# Nanobody mutations against a STAS/SEC14 domain-containing protein

Target, a STAS/SEC14 domain-containing protein from Bacillales: MDKTNNLSTVKEHDLVITHLTGNISVDDVNHWYDDFISVCQPLLDNGQKFKLLVNRLPYQAEHFTVQKTWREKFFNDSLLKQCNAIAFVIESGDVMSHLKETYTSEKVQFFNDYSEAHQWITNFTAS

Starting nanobody (the binder), numbered sequentially: QVQLQESGGGLVQAGGSLRLSCAASGSISRNNVMGWYRQAPGKQREFVAISFGDYINPAGSVKGRFTISRDNAKNTVYLQMNSLEPEDTAVYYCNVMYRHEVYWGQGTQVTVSA

Predicted starting complex, target first:
């Protein structure tokens, strides 16, 4: 895997887009999370709701503990309660299936294609 | 900050082709997400394609007809549009995700006549 891992997060209006892509180590997850939360924390502090696109495509974990670390960081009740909608972009397989079993909600959707996720999240309106 | 310059739009007959270019100012790397979007009159802006690193993802509606490519030495992303249809008529925008923000170009008009 070349050095082109993408661990970046951007915000535009009420949409946060975060990338965790490439060949990912535990250290990459920690670095990604620090950047991700730095973008989200002002929204949390102000009680602002937002929409979230989580892109993990393309993705390869260096070690089986990488997913555990990610779950421990990402599944934060305070963060998730502020999300009006979450689109996950993840390769089809065991990780996607497990996340679907954990989350069943009209506000959470799973995609194996970035363009479908982006279209869904940008068109999502909370009722 | 980042500035984007789009070019290559114009008028073309259905079935024709156009190639759009978007050059970004100097500080971005191959890992910054660059993308193409379009907005037809009276419609919301829609996603067309993205690229970062070696990853390429076109929207399903243009898959097989449009190809995104990138010249990282020039910080330039391209959109090759083939088999154009009147429904492809729109202003096409380039963007880049950089330092927690999204930067947009001014747009270039593509008009496909029947």
């Amino acid at each position: 895997m070349d050095k082109t891992n993408n661990l970046s997060t951007v915000k535009e209006h009420d949409l946060v887009i975060t990338h965790l892509t490439g060949n990912i180590s535990v250290d990459d997850v920690n670095h990604w999370y620090d950047d991700f939360i730095s973008v989200c924390q002002p929204l949390l502090d102000n009680g602002q709701k937002f929409k979230l696109l989580v892109n993990r495509l393309p993705y390869q974990a260096e070690h089986f503990t990488v997913q555990k670390t990610w779950r421990e960081k990402f599944f934060n009740d305070s963060l998730l309660k502020q999300c009006n909608a979450i689109a996950f972009v993840i390769e089809s397989g065991d990780v996607m299936s497990h996340l679907k079993e954990t989350y069943t909600s009209e506000k959470v959707q799973f995609f194996n294609d970035y363009s479908e996720a982006h279209q869904w999240i940008t068109n999502f309106t909370a009722s | 900050q980042v500035q984007l310059q789009e070019s290559g739009g114009g008028l073309v007959q259905a079935g024709g082709s156009l190639r759009l270019s978007c050059a970004a100012s100097g500080s971005i790397s191959r890992n910054n997400v660059m993308g193409w979007y379009r907005q037809a009159p009276g419609k919301q802006r829609e996603f067309v394609a993205i690229s970062f690193g070696d990853y390429i993802n076109p929207a399903g509606s243009v898959k097989g007809r449009f190809t995104i490519s990138r010249d990282n030495a020039k910080n330039t992303v391209y959109l090759q549009m083939n088999s154009l249809e009147p429904e492809d008529t729109a202003v096409y925008y380039c963007n880049v995700m950089y330092r927690h923000e999204v930067y947009w170009g001014q747009g270039t008009q593509v008009t496909v006549s029947a």

All structures and changes in binding described here were computed, and none was checked by experiment.

## Round 1: tyrosine in place of Val102

With tyrosine in place of Val102 in CDR3, the binder was predicted to bind more weakly. The ring kept valine's packing against target Val10 and Glu12 and also reached Ile17. Despite some new contacts elsewhere, binder Trp104 lost its hydrogen bond to Glu12, and binder Tyr37 and Asn57 lost contacts with target His118 and Tyr114. The added bulk may have unsettled the fit, and valine was retained.

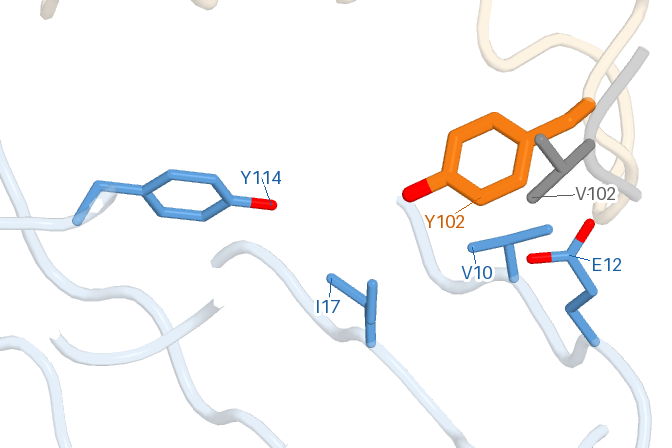
Tyrosine in place of binder Val102 near target Val10, Glu12, Ile17 and Tyr114, with the old side chain gray, the new one orange and target residues blue. In every panel, a dashed line is a polar contact in that particular model; the text counts only contacts that most of the models share.

## Round 2: serine in place of Arg30, arginine in place of Val102

Serine in place of Arg30 in CDR1, together with arginine in place of Val102, was expected to reduce affinity. The binder adopted a different pose, in which Arg102 formed a salt bridge with target Glu116 instead of packing on Val10 and Glu12. Ser30 lost arginine's faint contact with target Asp2 and Thr4. Neither mutation was kept.

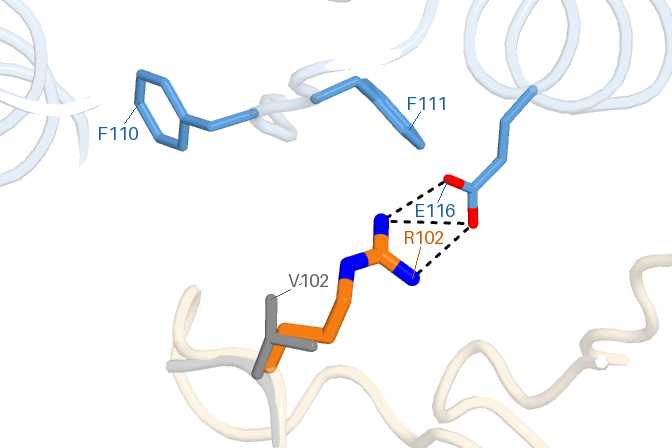
Arginine in place of binder Val102 near target Phe110, Phe111 and Glu116, with the old binder superimposed on the new pose.

## Round 3: glutamine in place of Ala59

Glutamine in place of Ala59 in CDR2 left predicted binding essentially unchanged. Alanine had grazed target Ser115, and the longer amide only grazed Asp113, while binder Asn57 lost its hydrogen bond to the target Tyr114 backbone. Alanine stayed at this peripheral position.

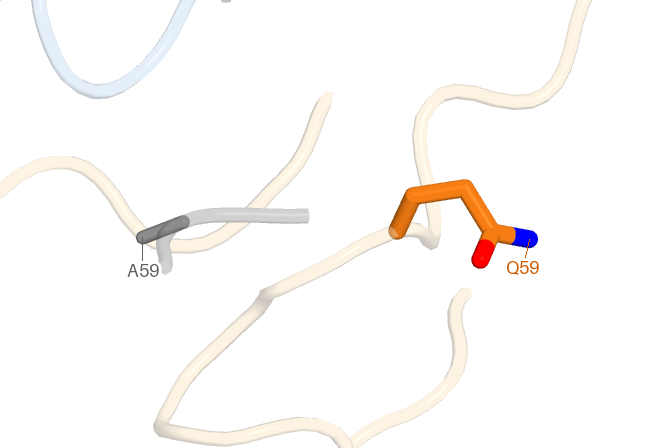
Glutamine in place of binder Ala59, with the old binder superimposed on the new pose and no target residue close enough to draw.

## Round 4: asparagine in place of Gly53

The modelled interface improved with asparagine in place of Gly53 in CDR2. Glycine had made no stable contact, whereas asparagine packed against target Thr4 and hydrogen-bonded to its backbone. A short polar side chain probably suited the exposed backbone of this N-terminal loop. The variant became the best design so far.

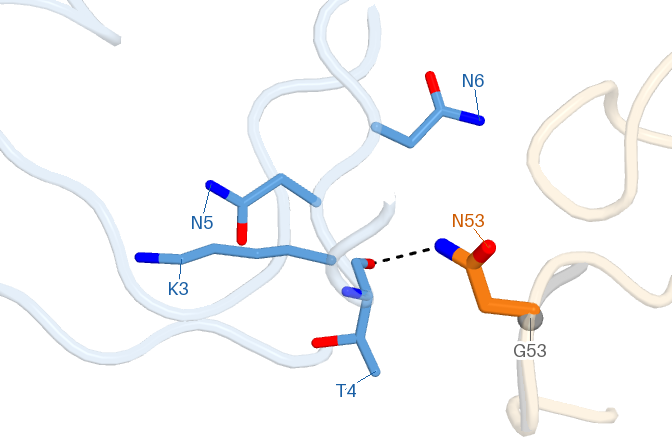
Asparagine in place of binder Gly53 beside target Lys3, Thr4, Asn5 and Asn6.

## Round 5: serine in place of Val33, arginine in place of Tyr98

Serine in place of Val33 in CDR1 and arginine in place of Tyr98 in CDR3 gave a binder predicted to bind much more weakly. Val33 had packed on target His19, and Tyr98 had lightly touched Val10. The variant could not be placed reliably on the target, so its contacts offered no explanation. Both mutations were discarded.

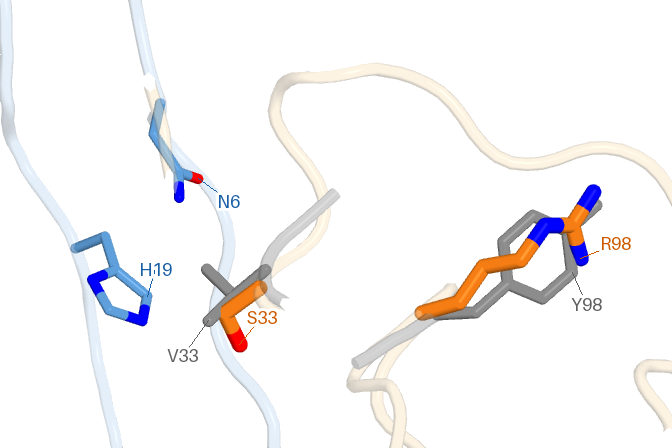
Serine in place of binder Val33 and arginine in place of Tyr98, with target Asn6 and His19.

## Round 6: arginine in place of Tyr98

On its own, arginine in place of Tyr98 was expected to reduce affinity sharply. The slight contact with target Val10 disappeared, as did the backbone hydrogen bond from binder Asn31 to target Asn6. Since tyrosine had hardly engaged the target, its ring may instead have supported the binder's loops. This mutation, also discarded, could have accounted for the previous result, leaving the effect of Ser33 unknown.

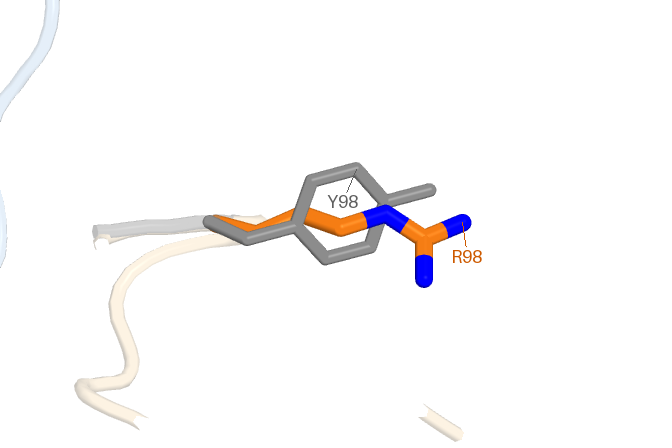
Arginine in place of binder Tyr98, with no target residue close enough to draw.

## Round 7: glutamate in place of Met97

A binder with glutamate in place of Met97 in CDR3 was predicted to bind more tightly. Methionine had packed on target Val10 and Ile17. Glutamate gave up Ile17 but still lay against Val10 and formed a hydrogen bond with His19. Its aliphatic stem and carboxylate tip apparently matched a strand surface where hydrophobic and polar residues met. Glu97 joined Asn53 in the best design so far.

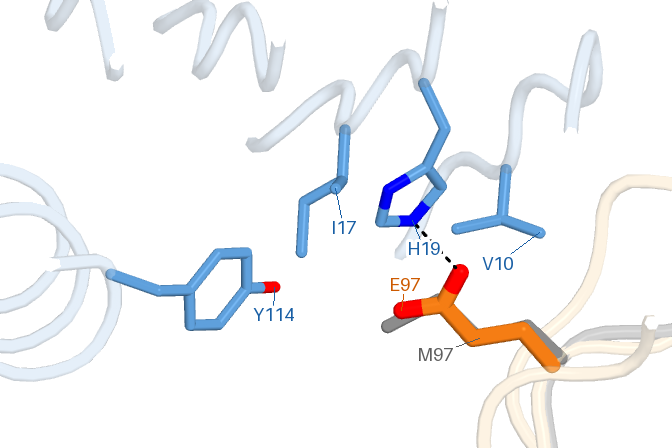
Glutamate in place of binder Met97 among target Val10, Ile17, His19 and Tyr114.

## Round 8: phenylalanine in place of Tyr98

Phenylalanine in place of Tyr98 made no appreciable difference to the modelled interface. Both rings only brushed target Val10. Set beside the arginine result, this suggested that the aromatic ring mattered and the hydroxyl did not. Tyrosine was retained.

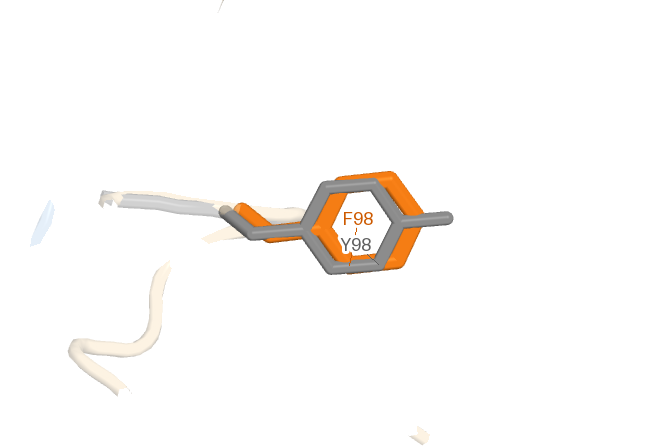
Phenylalanine in place of binder Tyr98, with no target residue near enough to show.

## Round 9: glutamine in place of Phe52

Predicted affinity held steady with glutamine in place of Phe52 in CDR2. Phenylalanine had packed on target Asn6, Thr21 and Pro58. Glutamine kept the Asn6 packing and hydrogen-bonded to Asn6 and Thr21, while binder Glu97 gained packing on target His19. Polar contacts seemed to compensate for the ring without surpassing it, and the mutation was not adopted.

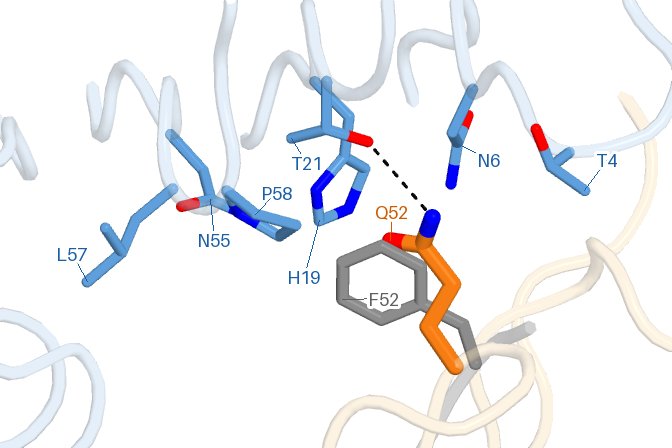
Glutamine in place of binder Phe52, with target residues including Asn6, His19, Thr21 and Pro58.

## Round 10: asparagine in place of Arg30, histidine in place of Val102

With asparagine in place of Arg30 and histidine in place of Val102, the modelled interface deteriorated markedly. Asn30 lost a marginal contact with target Thr4, while His102 still packed on Val10 and Glu12. Binder Lys63 gained a salt bridge with target Asp113, but binder Tyr37 and Trp104 lost their packing on His118 and hydrogen bond to Glu12, respectively. These losses echoed those with Tyr102, implicating the ring without isolating it. The pair was dropped.

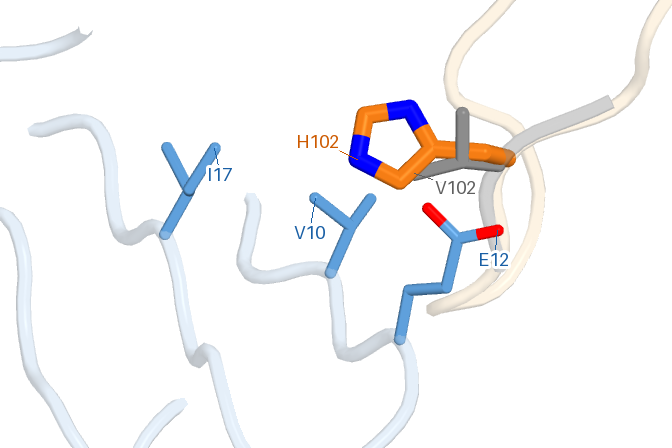
Histidine in place of binder Val102 beside target Val10, Glu12 and Ile17.

## Round 11: tyrosine in place of Phe52

Tyrosine in place of Phe52 was expected to leave affinity about the same. Packing on target Asn6, Thr21 and Pro58 gave way to hydrogen bonds with Asn55 and the Leu57 backbone. As with glutamine, the exchange of packing for polar contacts appeared roughly even, and phenylalanine stayed.

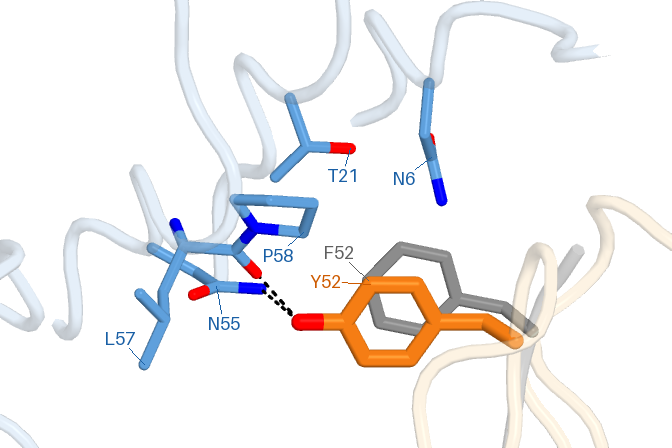
Tyrosine in place of binder Phe52 among target Asn6, Thr21, Asn55, Leu57 and Pro58.

## Round 12: glutamine in place of Glu101

The binder with glutamine in place of Glu101 in CDR3 was predicted to bind about as tightly as the best design so far. Either side chain only skimmed target Val10 and Lys11, so the negative charge probably contributed little despite the nearby lysine. Glutamate was kept.

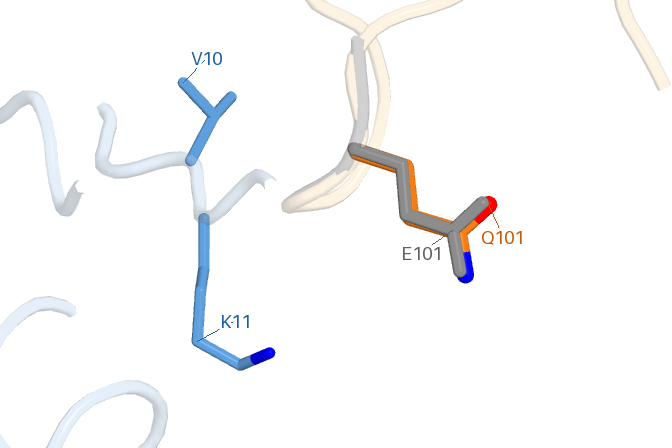
Glutamine in place of binder Glu101 near target Val10 and Lys11.

## Round 13: proline in place of Val102

Proline in place of Val102 was expected to reduce affinity. It still packed on target Glu12 but no longer on Val10. Though compact, proline lacks valine's branched shape and constrains the backbone, either of which might have spoiled the fit against this strand. Valine remained.

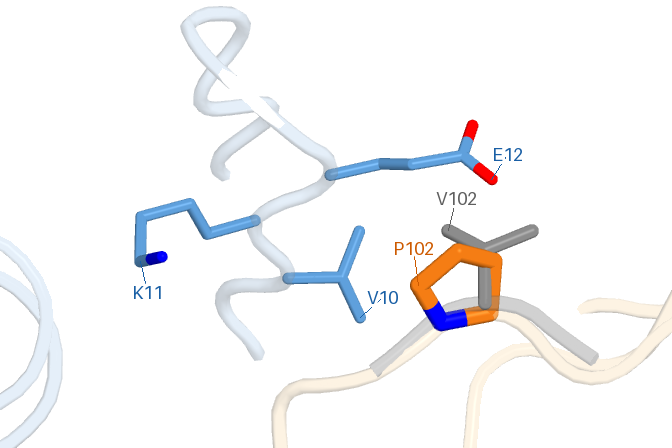
Proline in place of binder Val102 beside target Val10, Lys11 and Glu12.

## Round 14: leucine in place of His100

The modelled interface deteriorated severely with leucine in place of His100 in CDR3. Histidine had bridged a strand and a helix of the target, pairing backbone to backbone with Lys11, hydrogen-bonding to Asp35 and packing on Asp35 and Val39. No dependable pose emerged for the variant. Leucine's side chain cannot hydrogen-bond to aspartate, which plausibly removed an anchor, and histidine was retained.

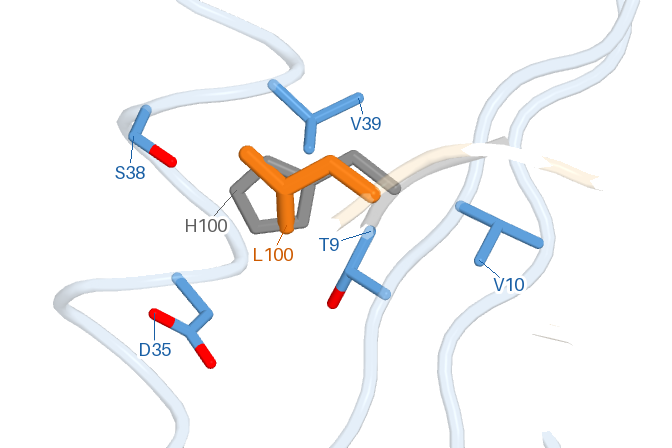
Leucine in place of binder His100, with target residues including Val10, Asp35, Ser38 and Val39.

## Round 15: serine in place of Arg30

Taken alone, serine in place of Arg30 had little effect on predicted binding and was not adopted. Arginine's glancing contact with target Thr4 vanished, along with the packing of binder Asn53 on that residue. This tolerance pointed to Arg102 as the likelier cause of the round 2 result, although the background had since changed.

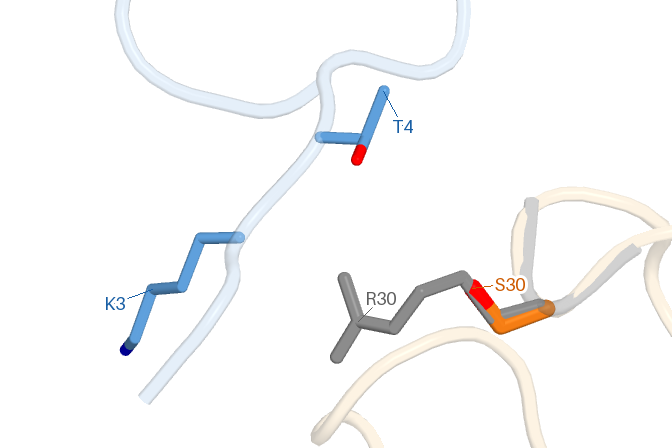
Serine in place of binder Arg30 near target Lys3 and Thr4.

## Round 16: isoleucine in place of Asn31, phenylalanine in place of Tyr55

Isoleucine in place of Asn31 in CDR1, combined with phenylalanine in place of Tyr55 in CDR2, left the modelled interface neither better nor worse. Position 31 lost its backbone hydrogen bond to target Asn6. Phe55 packed on target Leu57 and Pro58 as tyrosine had, suggesting that this contact relied on the ring. Binder Phe52 shifted from target Thr21 and Pro58 to His19 and Tyr114. Neither mutation was carried forward.

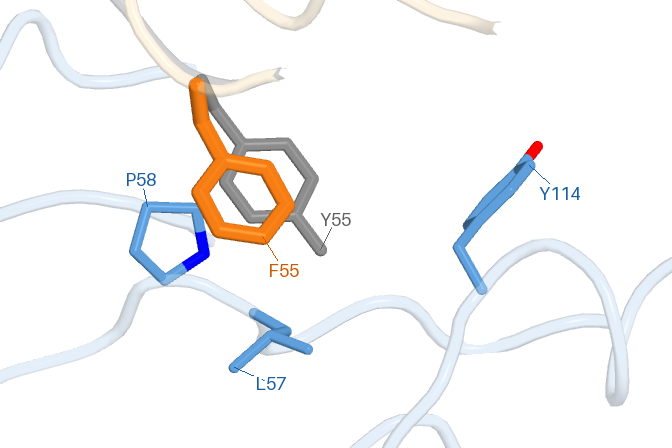
Phenylalanine in place of binder Tyr55, with target Leu57, Pro58 and Tyr114.

## Round 17: lysine in place of Arg30, alanine in place of Pro58

No clear change in affinity was expected from lysine in place of Arg30 with alanine in place of Pro58 in the binder's CDR2. Like their predecessors, Lys30 and Ala58 only grazed target Thr4 and Ser115, respectively. A salt bridge between binder Lys63 and target Asp113 appeared without evident benefit, and the pair was set aside.

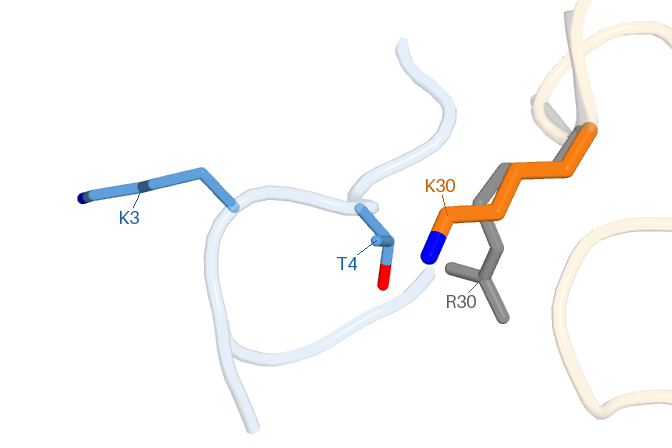
Lysine in place of binder Arg30 near target Lys3 and Thr4.

## Round 18: leucine in place of Asn31, isoleucine in place of Phe52

Leucine in place of Asn31 together with isoleucine in place of Phe52 was expected to enhance affinity. Position 31 lost its backbone hydrogen bond to target Asn6, but neighboring binder Asn32 now packed on that residue. Ile52 packed on target Tyr114 instead of Asn6, Thr21 and Pro58. The two loops may have settled into a closer fit, although the contacts did not clearly explain the gain and neither mutation was tested alone. Both were kept.

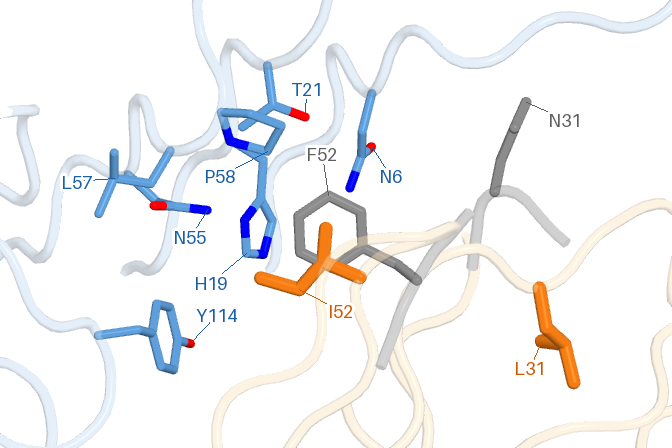
Leucine in place of binder Asn31 and isoleucine in place of Phe52, with target residues including Asn6, Thr21, Pro58 and Tyr114.

## The final design and what the predictions favored

The best design overall combined Leu31, Ile52, Asn53 and Glu97. Its interface was modelled with confidence, and it was predicted to bind much more tightly than the starting nanobody.

Final sequence: QVQLQESGGGLVQAGGSLRLSCAASGSISRLNVMGWYRQAPGKQREFVAISINDYINPAGSVKGRFTISRDNAKNTVYLQMNSLEPEDTAVYYCNVEYRHEVYWGQGTQVTVSA

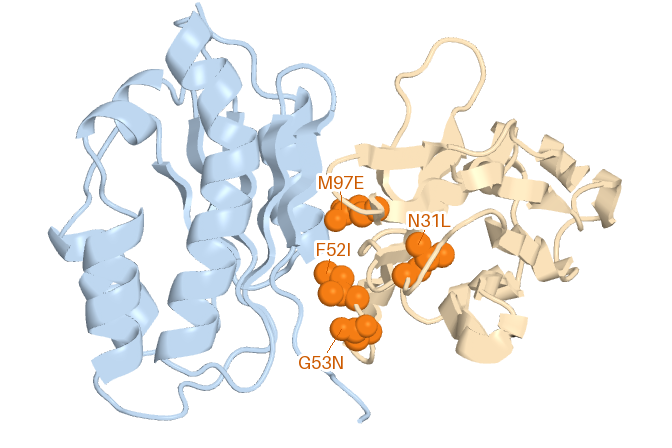
The final complex, with the target pale blue, the binder pale orange and side chains that differ from the start as orange spheres.

Along the target's strands, the predictions favored histidine at binder position 100, linking Lys11 to helical Asp35 and Val39; glutamate at 97, lying on Val10 and bonding to His19; and a compact, branched valine at 102 against Val10 and Glu12. Binder Val33 packed on His19, and Trp104 hydrogen-bonded to Glu12. Position 98 appeared to need an aromatic ring despite making little contact.

The target's Tyr114, Ser115 and His118 were covered by the binder's aromatic Tyr37 and Phe47 and aliphatic Ile50 and Ile52, with Asn57 bonding to the helix backbone. Of these, only position 52 was varied: it tolerated polar and aromatic residues, and isoleucine was favored in combination with Leu31. At the target's loops, the models favored asparagine at binder position 53 for the Thr4 backbone and retained an aromatic ring at 55 over Leu57 and Pro58.

The predictions argued against leucine at 100, arginine at 98, and proline or bulky side chains at 102. Changes at the peripheral positions 30, 58, 59 and 101 offered no predicted gain, and new hydrogen bonds or salt bridges did not reliably help when established contacts were lost in exchange.